Designing a nanobody against a copper-binding protein from Ramlibacter

Our target is a copper-binding protein from Ramlibacter: MAAAFQVQVDAHALTLPVESQGAIQVAQATPPFVNAEVTEVDESAGLVTLQHEDIPNLNMPAMVMPFEVADKKMLQGLKAGDRIRAQFDTVDGKMLLIRLERAR

Our starting nanobody, numbered sequentially along the chain like the target, is: QVQLQESGGGLVQAGGSLRLSCAASGSSLTSREAGWYRQAPGKQRELVAHSKRVGTTIYADSVKGRFTISRDNAKNTVYLQMNSLKPEDTAVYYCNAIARTEDNPFDAYWGQGTQVTVSS

The two are predicted to dock like this:
């Protein structure tokens, strides 16, 4: 009688315990900060153009793009060449820069 | 609505040159910001060249002096002249154009990409 089976498949040992056991996928309450360099500022129009890294919550790749800011006062003192960290969100279907901080 | 189509990619030996074209339809590229990006397998898309306003351009350090972005407004086309190509320039190249008016939401319009392969 040939032993047709010697290798027991260790599927039970390789099975993930519980897919829900990990961290619960939490909706992002605060958008991530994204590094960027300012290329142009139009303070009176409330616009800033950034060379930015990937923006995950907007599914936007790294690129150079203008953004409307949530409050024009955020742009006071900002100039081309400044390095910043920025948060972005979609508010009523409009993509906005909602917070920025100078990078040291 | 701007639609963008890249062309001019292909296989080229190291040291060679290619000129990529990005033809726009549906709206004019005149005065729009436009750019070229590239993505190699397993890497994030990266800036190659960006034309801000007339006379202002940004180049990635790795391509500076070798690549030139330019425009032909009569043909509604943006170009990327690529000289002294190296194997590390191998990637899919994308063009984009930016809407920059307060009358419409800002959008980036992307082409579908053209493959550039630089052989040793």
């Amino acid at each position: 009688m040939a032993a047709a089976f010697q290798v027991q498949v260790d599927a039970h040992a390789l099975t993930l315990p519980v897919e829900s056991q990990g961290a619960i996928q939490v909706a992002q309450a605060t958008p991530p900060f994204v590094n960027a360099e300012v290329t142009e500022v139009d303070e009176s129009a409330g616009l800033v153009t950034l060379q930015h890294e990937d923006i995950p919550n907007l599914n936007m790749p790294a690129m150079v793009m203008p953004f409307e800011v949530a409050d024009k006062k955020m742009l006071q003192g900002l100039k081309a060449g400044d390095r910043i960290r920025a948060q972005f969100d979609t508010v009523d279907g409009k993509m906005l820069l909602i917070r920025l901080e100078r990078a040291r | 609505q701007v639609q963008l189509q890249e062309s001019g990619g292909g296989l080229v030996q190291a040291g060679g040159s290619l000129r990529l074209s990005c033809a726009a339809s549906g709206s004019s590229l005149t005065s729009r910001e436009a750019g070229w990006y590239r993505q190699a397998p397993g890497k994030q898309r990266e800036l190659v060249a960006h034309s801000k306003r007339v006379g202002t351009t940004i180049y990635a350090d790795s391509v500076k002096g070798r690549f030139t972005i330019s425009r032909d407004n009569a043909k509604n086309t943006v170009y990327l002249q690529m000289n002294s190509l190296k194997p590390e320039d191998t990637a899919v190249y994308y063009c984009n154009a930016i809407a920059r008016t307060e009358d419409n939401p800002f959008d980036a319009y992307w082409g579908q990409g053209t493959q550039v392969t630089v052989s040793s």

Every structure and effect here comes from a computed prediction of the interface, not from measurement.

We begin with four substitutions in the nanobody: K52->L and V54->S in CDR2, and D103->G and A108->Y in CDR3. K52 rests against target T39 and hydrogen-bonds to its backbone, A108 touches target M63, and the other two have no steady partner. Predicted binding is stronger, and we keep all four. Y108 now spreads across target M60, P61, M63 and M65 and hydrogen-bonds to the backbone of N59. L52 leans on target E40, S54 hydrogen-bonds to it, and G103 grazes target G93 and K94. An aromatic ring plausibly suits the methionine-rich patch, but we cannot credit any one substitution.

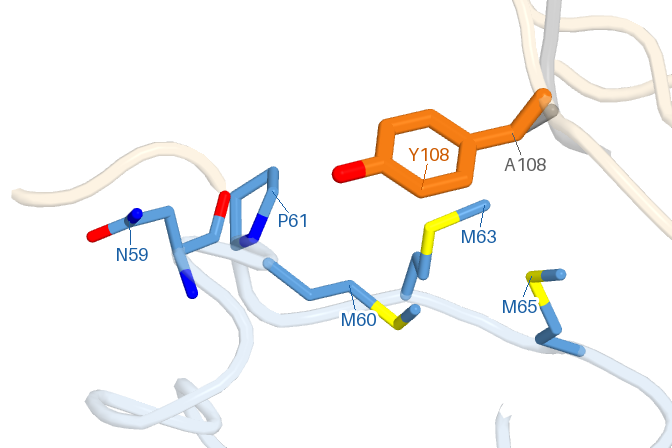
A108->Y, with the old side chain gray, the new one orange, and target N59, M60, P61, M63 and M65 blue. Each close-up shows one of several predicted models, with close polar atoms joined by dashes; only those that persist from model to model count as bonds in the text.

Next comes R53->Y, where the arginine has no lasting contact with the target. This is predicted to improve binding, so it stays. The tyrosine only brushes target E40, while the nanobody's I98 gains contact with target M65. These small changes do not clearly explain the gain.

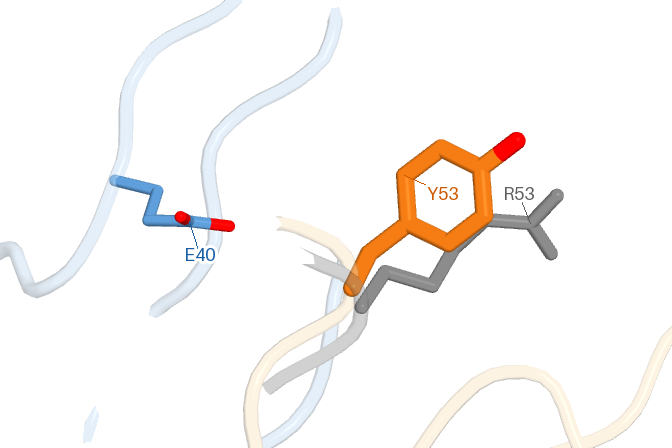
R53->Y beside target E40.

Now consider E33->D in CDR1, which shortens a glutamate lying near another negative charge, target E40. Predicted binding is weaker than for the best design so far, and E33 stays. The aspartate skims target P66, and the nanobody's P105 loses contact with target K94. The charge is unchanged, and the cause of the loss is unclear.

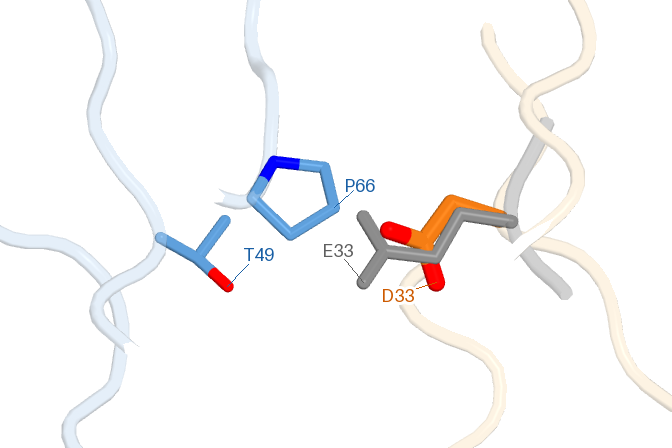
E33->D with target T49 and P66.

In CDR3, I98->A trims a side chain that lies against target M65 and P66. Predicted binding is much weaker, so we keep isoleucine. Alanine makes no steady contact, and probably leaves a gap over this nonpolar surface.

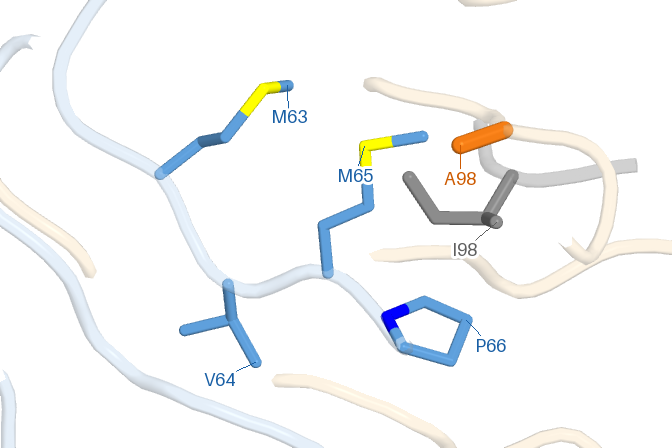
I98->A with target M63, V64, M65 and P66.

The next variant pairs T30->P with P105->I. T30 has no steady target partner, while P105 sits against target K94. The pair is predicted to improve binding and joins the best design so far. P30 has no partner either, and I105 still meets K94, but other contacts appear. The backbones of the nanobody's Y53 and G103 hydrogen-bond to target E40 and K94, respectively, and its R100 settles against target P66. Removing a proline may let CDR3 fit better, though either substitution could be responsible.

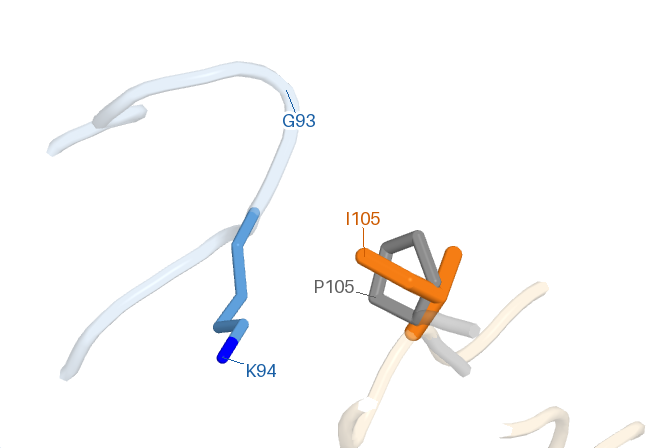
P105->I with target G93 and K94.

What about Y53->T, at a residue that now bonds to target E40 through its backbone? It is predicted to impair binding, and tyrosine stays. Threonine has no steady contact, the nanobody's S54 loses its backbone bond to E40, and its L52 slips off target T39. The larger side chain may help hold CDR2 in position, even though the backbone makes the bond.

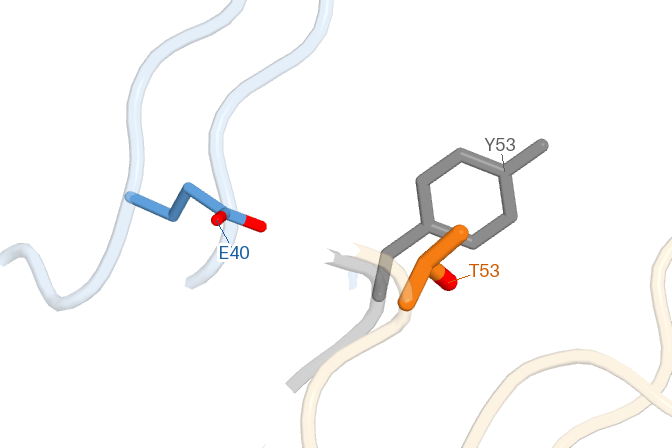
Y53->T beside target E40.

We then combine G103->S and Y108->T. The glycine backbone bonds to target K94, and the tyrosine covers target M60, P61, M63 and M65. Predicted binding is weaker, so neither is kept. S103 only grazes K94, and T108 reaches just M63 and M65. Lost coverage is a likely cause, although the missing bond to K94 may contribute.

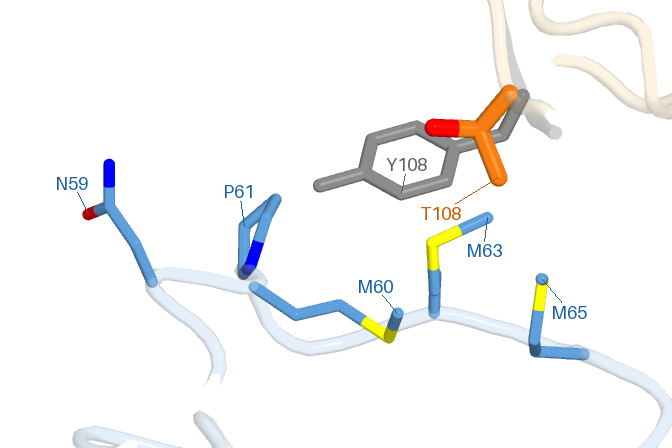
Y108->T with target N59, M60, P61, M63 and M65.

F106->W enlarges a ring that nestles against target L47, P66 and F67. The result is weaker predicted binding, and we stay with phenylalanine. Tryptophan retains L47 and P66 but loses F67, and the CDR2 backbone bonds to target E40 disappear. Perhaps the bulkier ring shifts how the nanobody sits.

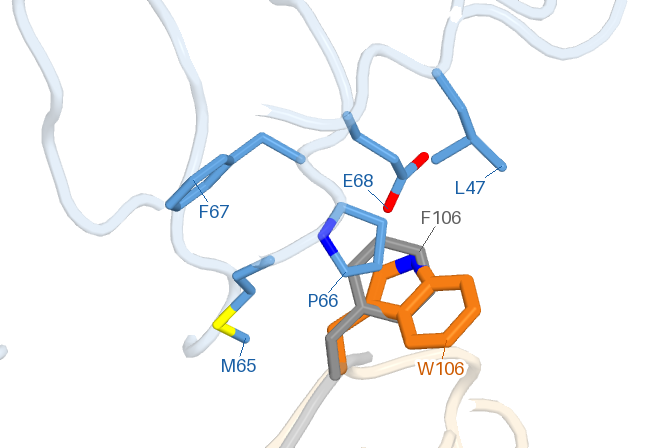
F106->W with target L47, P66 and F67.

Back in CDR2, we take H50->N, L52->V, Y53->G and S54->G together. H50 touches target V64, L52 touches target T39 and E40, and Y53 and S54 hydrogen-bond to E40. This variant is predicted to impair binding severely and is set aside. N50 still meets V64, but V52 and G53 make only glancing contact, and G54 has no steady partner. Smaller side chains and two flexible glycines probably loosen the loop's hold on E40.

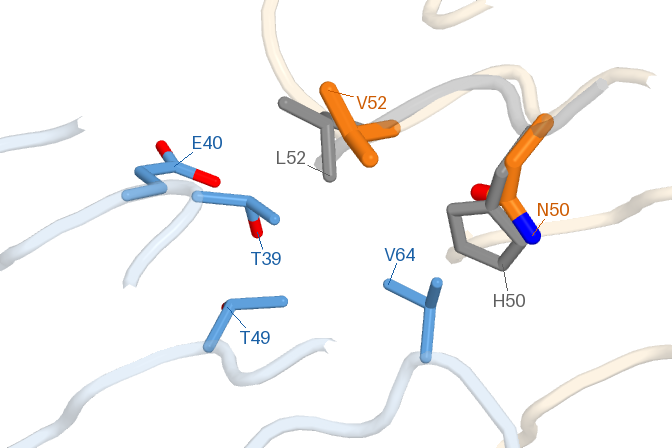
L52->V and H50->N with target T39, E40, T49 and V64.

With F106->A, we remove the ring that meets target L47, P66 and F67. Predicted binding becomes far weaker, and F106 remains. Alanine finds no steady contact, and the nanobody's Y108 also loses target P61. Taken with the tryptophan result, this suggests a site that needs filling by something about the size of phenylalanine.

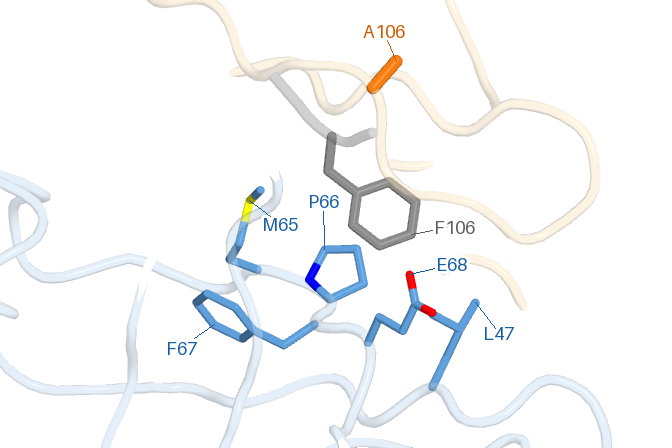
F106->A with target L47, P66 and F67.

Another variant changes a run of CDR3: I105->L, F106->W, D107->A and Y108->L. Beforehand, I105 touches target K94, F106 meets target L47, P66 and F67, D107 grazes target M65, and Y108 covers the methionine-rich patch. Together they are predicted to impair binding, and none carries forward. L105 retains K94, W106 lies on target M65, P66 and M95, A107 has no steady contact, and L108 reaches only target M63 and M65. The changes at 106 and 108 are plausible causes, but this variant cannot separate them.

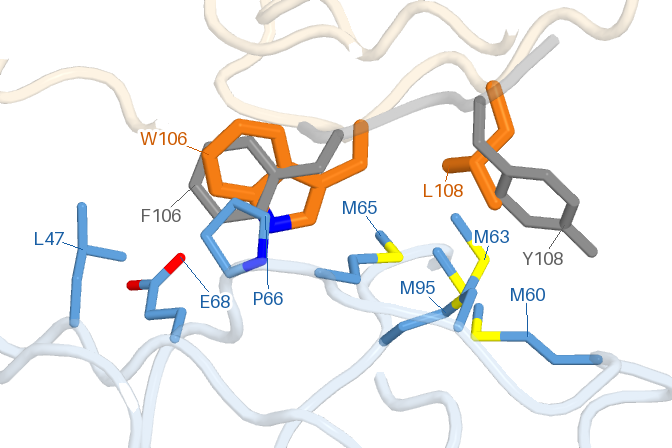
F106->W and Y108->L with target L47, M60, M63, M65, P66 and M95.

Now take Y108->L alone, replacing the ring over target M60, P61, M63 and M65. Predicted binding is weaker, so tyrosine stays. Like threonine, leucine holds M63 and M65 but misses M60 and P61. Being hydrophobic is apparently not enough here, and the ring's reach seems to matter.

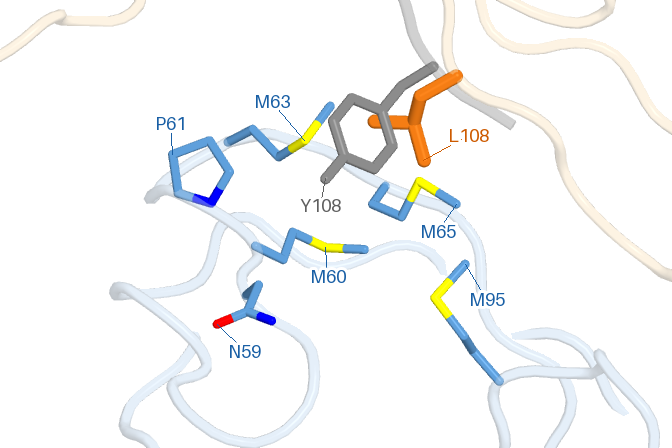
Y108->L with target M60, P61, M63 and M65.

L52->I moves the branch point of a side chain that rests on target T39 and E40. This substitution is predicted to impair binding, and we keep leucine. Isoleucine touches E40 but trades T39 for target T49, and the neighboring backbone bonds to E40 are lost. Branching close to the backbone may nudge the loop out of place.

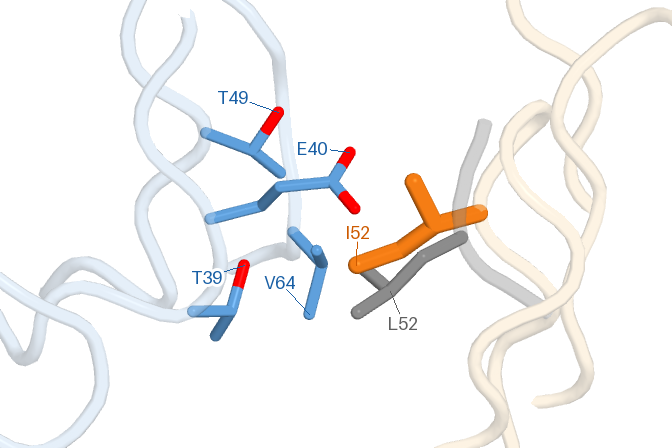
L52->I with target T39, E40, T49 and V64.

I105->D and Y108->K introduce charges where isoleucine lies along target K94 and tyrosine covers the methionine-rich patch. We get weaker predicted binding and keep neither. D105 scarcely reaches K94 despite their opposite charges, while K108 touches target M60, M63 and M65 but misses P61. Both sites seem to favor nonpolar contact, though we cannot divide the loss between them.

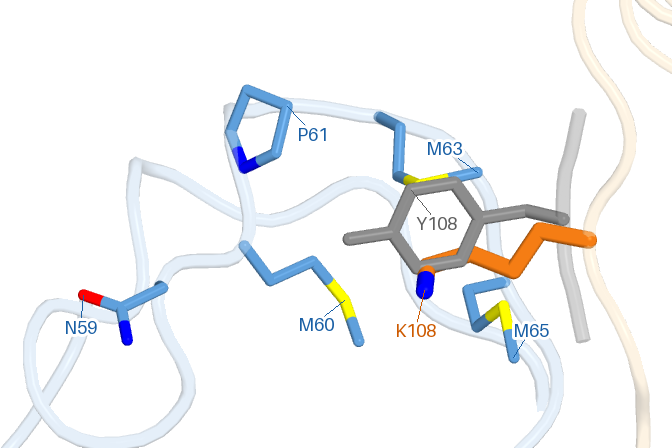
Y108->K with target N59, M60, P61, M63 and M65.

Next are L52->R and S54->H. The leucine touches target T39 and E40, and the serine bonds to E40 through both backbone and side chain. Binding is predicted to be weaker, so the best design so far stands. R52 forms a salt bridge with E40 and a hydrogen bond to target T49, and H54 also hydrogen-bonds to E40. Yet the backbone bonds from nanobody positions 53 and 54 are gone, which suggests that the new interactions do not repay a disturbed loop.

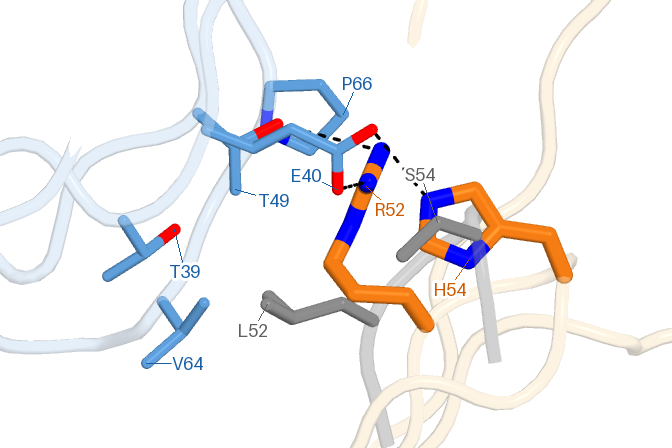
L52->R and S54->H with target T39, E40 and T49.

S54->Q puts a longer polar side chain in place of that same serine bonded to target E40. Predicted binding is about the same, and serine stays. Glutamine preserves the backbone bond and gives up the side-chain bond to E40, instead resting against it and bonding to the backbone of target V41. The exchange appears roughly even.

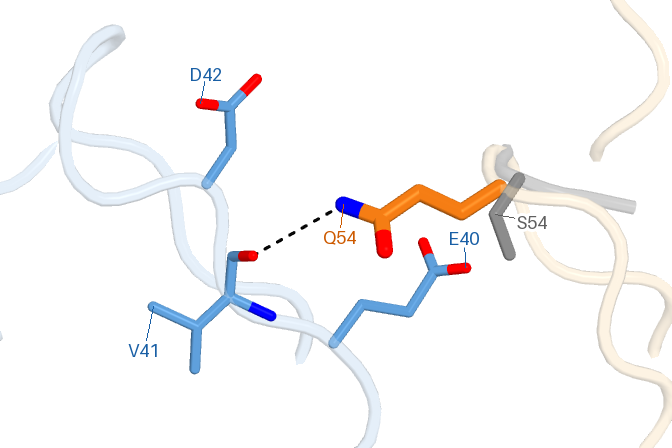
S54->Q with target E40, V41 and D42.

I105->M replaces the branched side chain against target K94 with an unbranched one. This leaves predicted binding essentially unchanged, and we retain isoleucine. Methionine also lies against K94, so either probably suits the nonpolar stretch of that lysine.

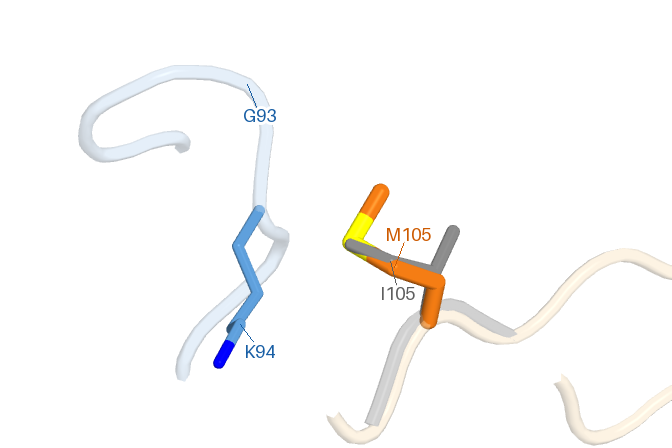
I105->M with target G93 and K94.

The best design overall carries T30->P, K52->L, R53->Y, V54->S, D103->G, P105->I and A108->Y. Its interface is modelled with confidence, and its predicted binding is much stronger than that of the starting nanobody.

Its sequence is: QVQLQESGGGLVQAGGSLRLSCAASGSSLPSREAGWYRQAPGKQRELVAHSLYSGTTIYADSVKGRFTISRDNAKNTVYLQMNSLKPEDTAVYYCNAIARTEGNIFDYYWGQGTQVTVSS

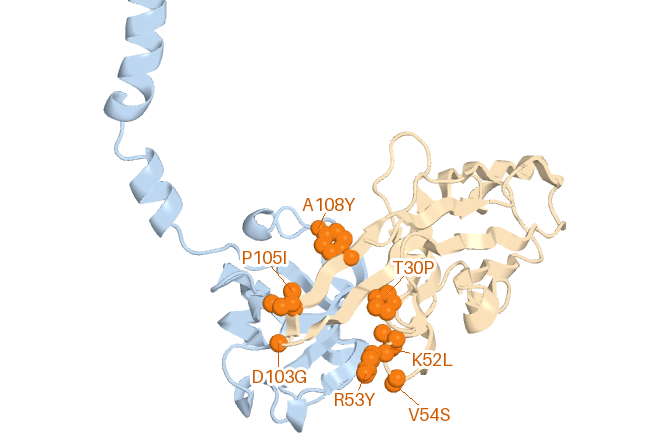
The whole final complex, with the target pale blue, the nanobody pale orange, and side chains that differ from the start as orange spheres.

So what does this target want? The predictions favor well-fitted hydrophobic side chains in CDR3: isoleucine at 98 against target P66, phenylalanine at 106 against target L47, P66 and F67, and tyrosine at 108 across target M60, P61, M63 and M65. Beside target K94, they accept isoleucine or methionine at 105, with the backbone of the nanobody's G103 supplying a hydrogen bond. In CDR2, they favor leucine at 52, tyrosine at 53, and serine or glutamine at 54, an arrangement that lets the backbone bond to target E40.

The predictions argue most strongly against alanine at 98 or 106 and against paring down several CDR2 side chains at once. They also disfavor aspartate at 33, tryptophan at 106 and losing the ring at 108. Neither variant that places an opposite charge beside target E40 or K94 improves predicted binding, although each carries a second substitution. In these models, close packing and preserved backbone hydrogen bonds are the better guide.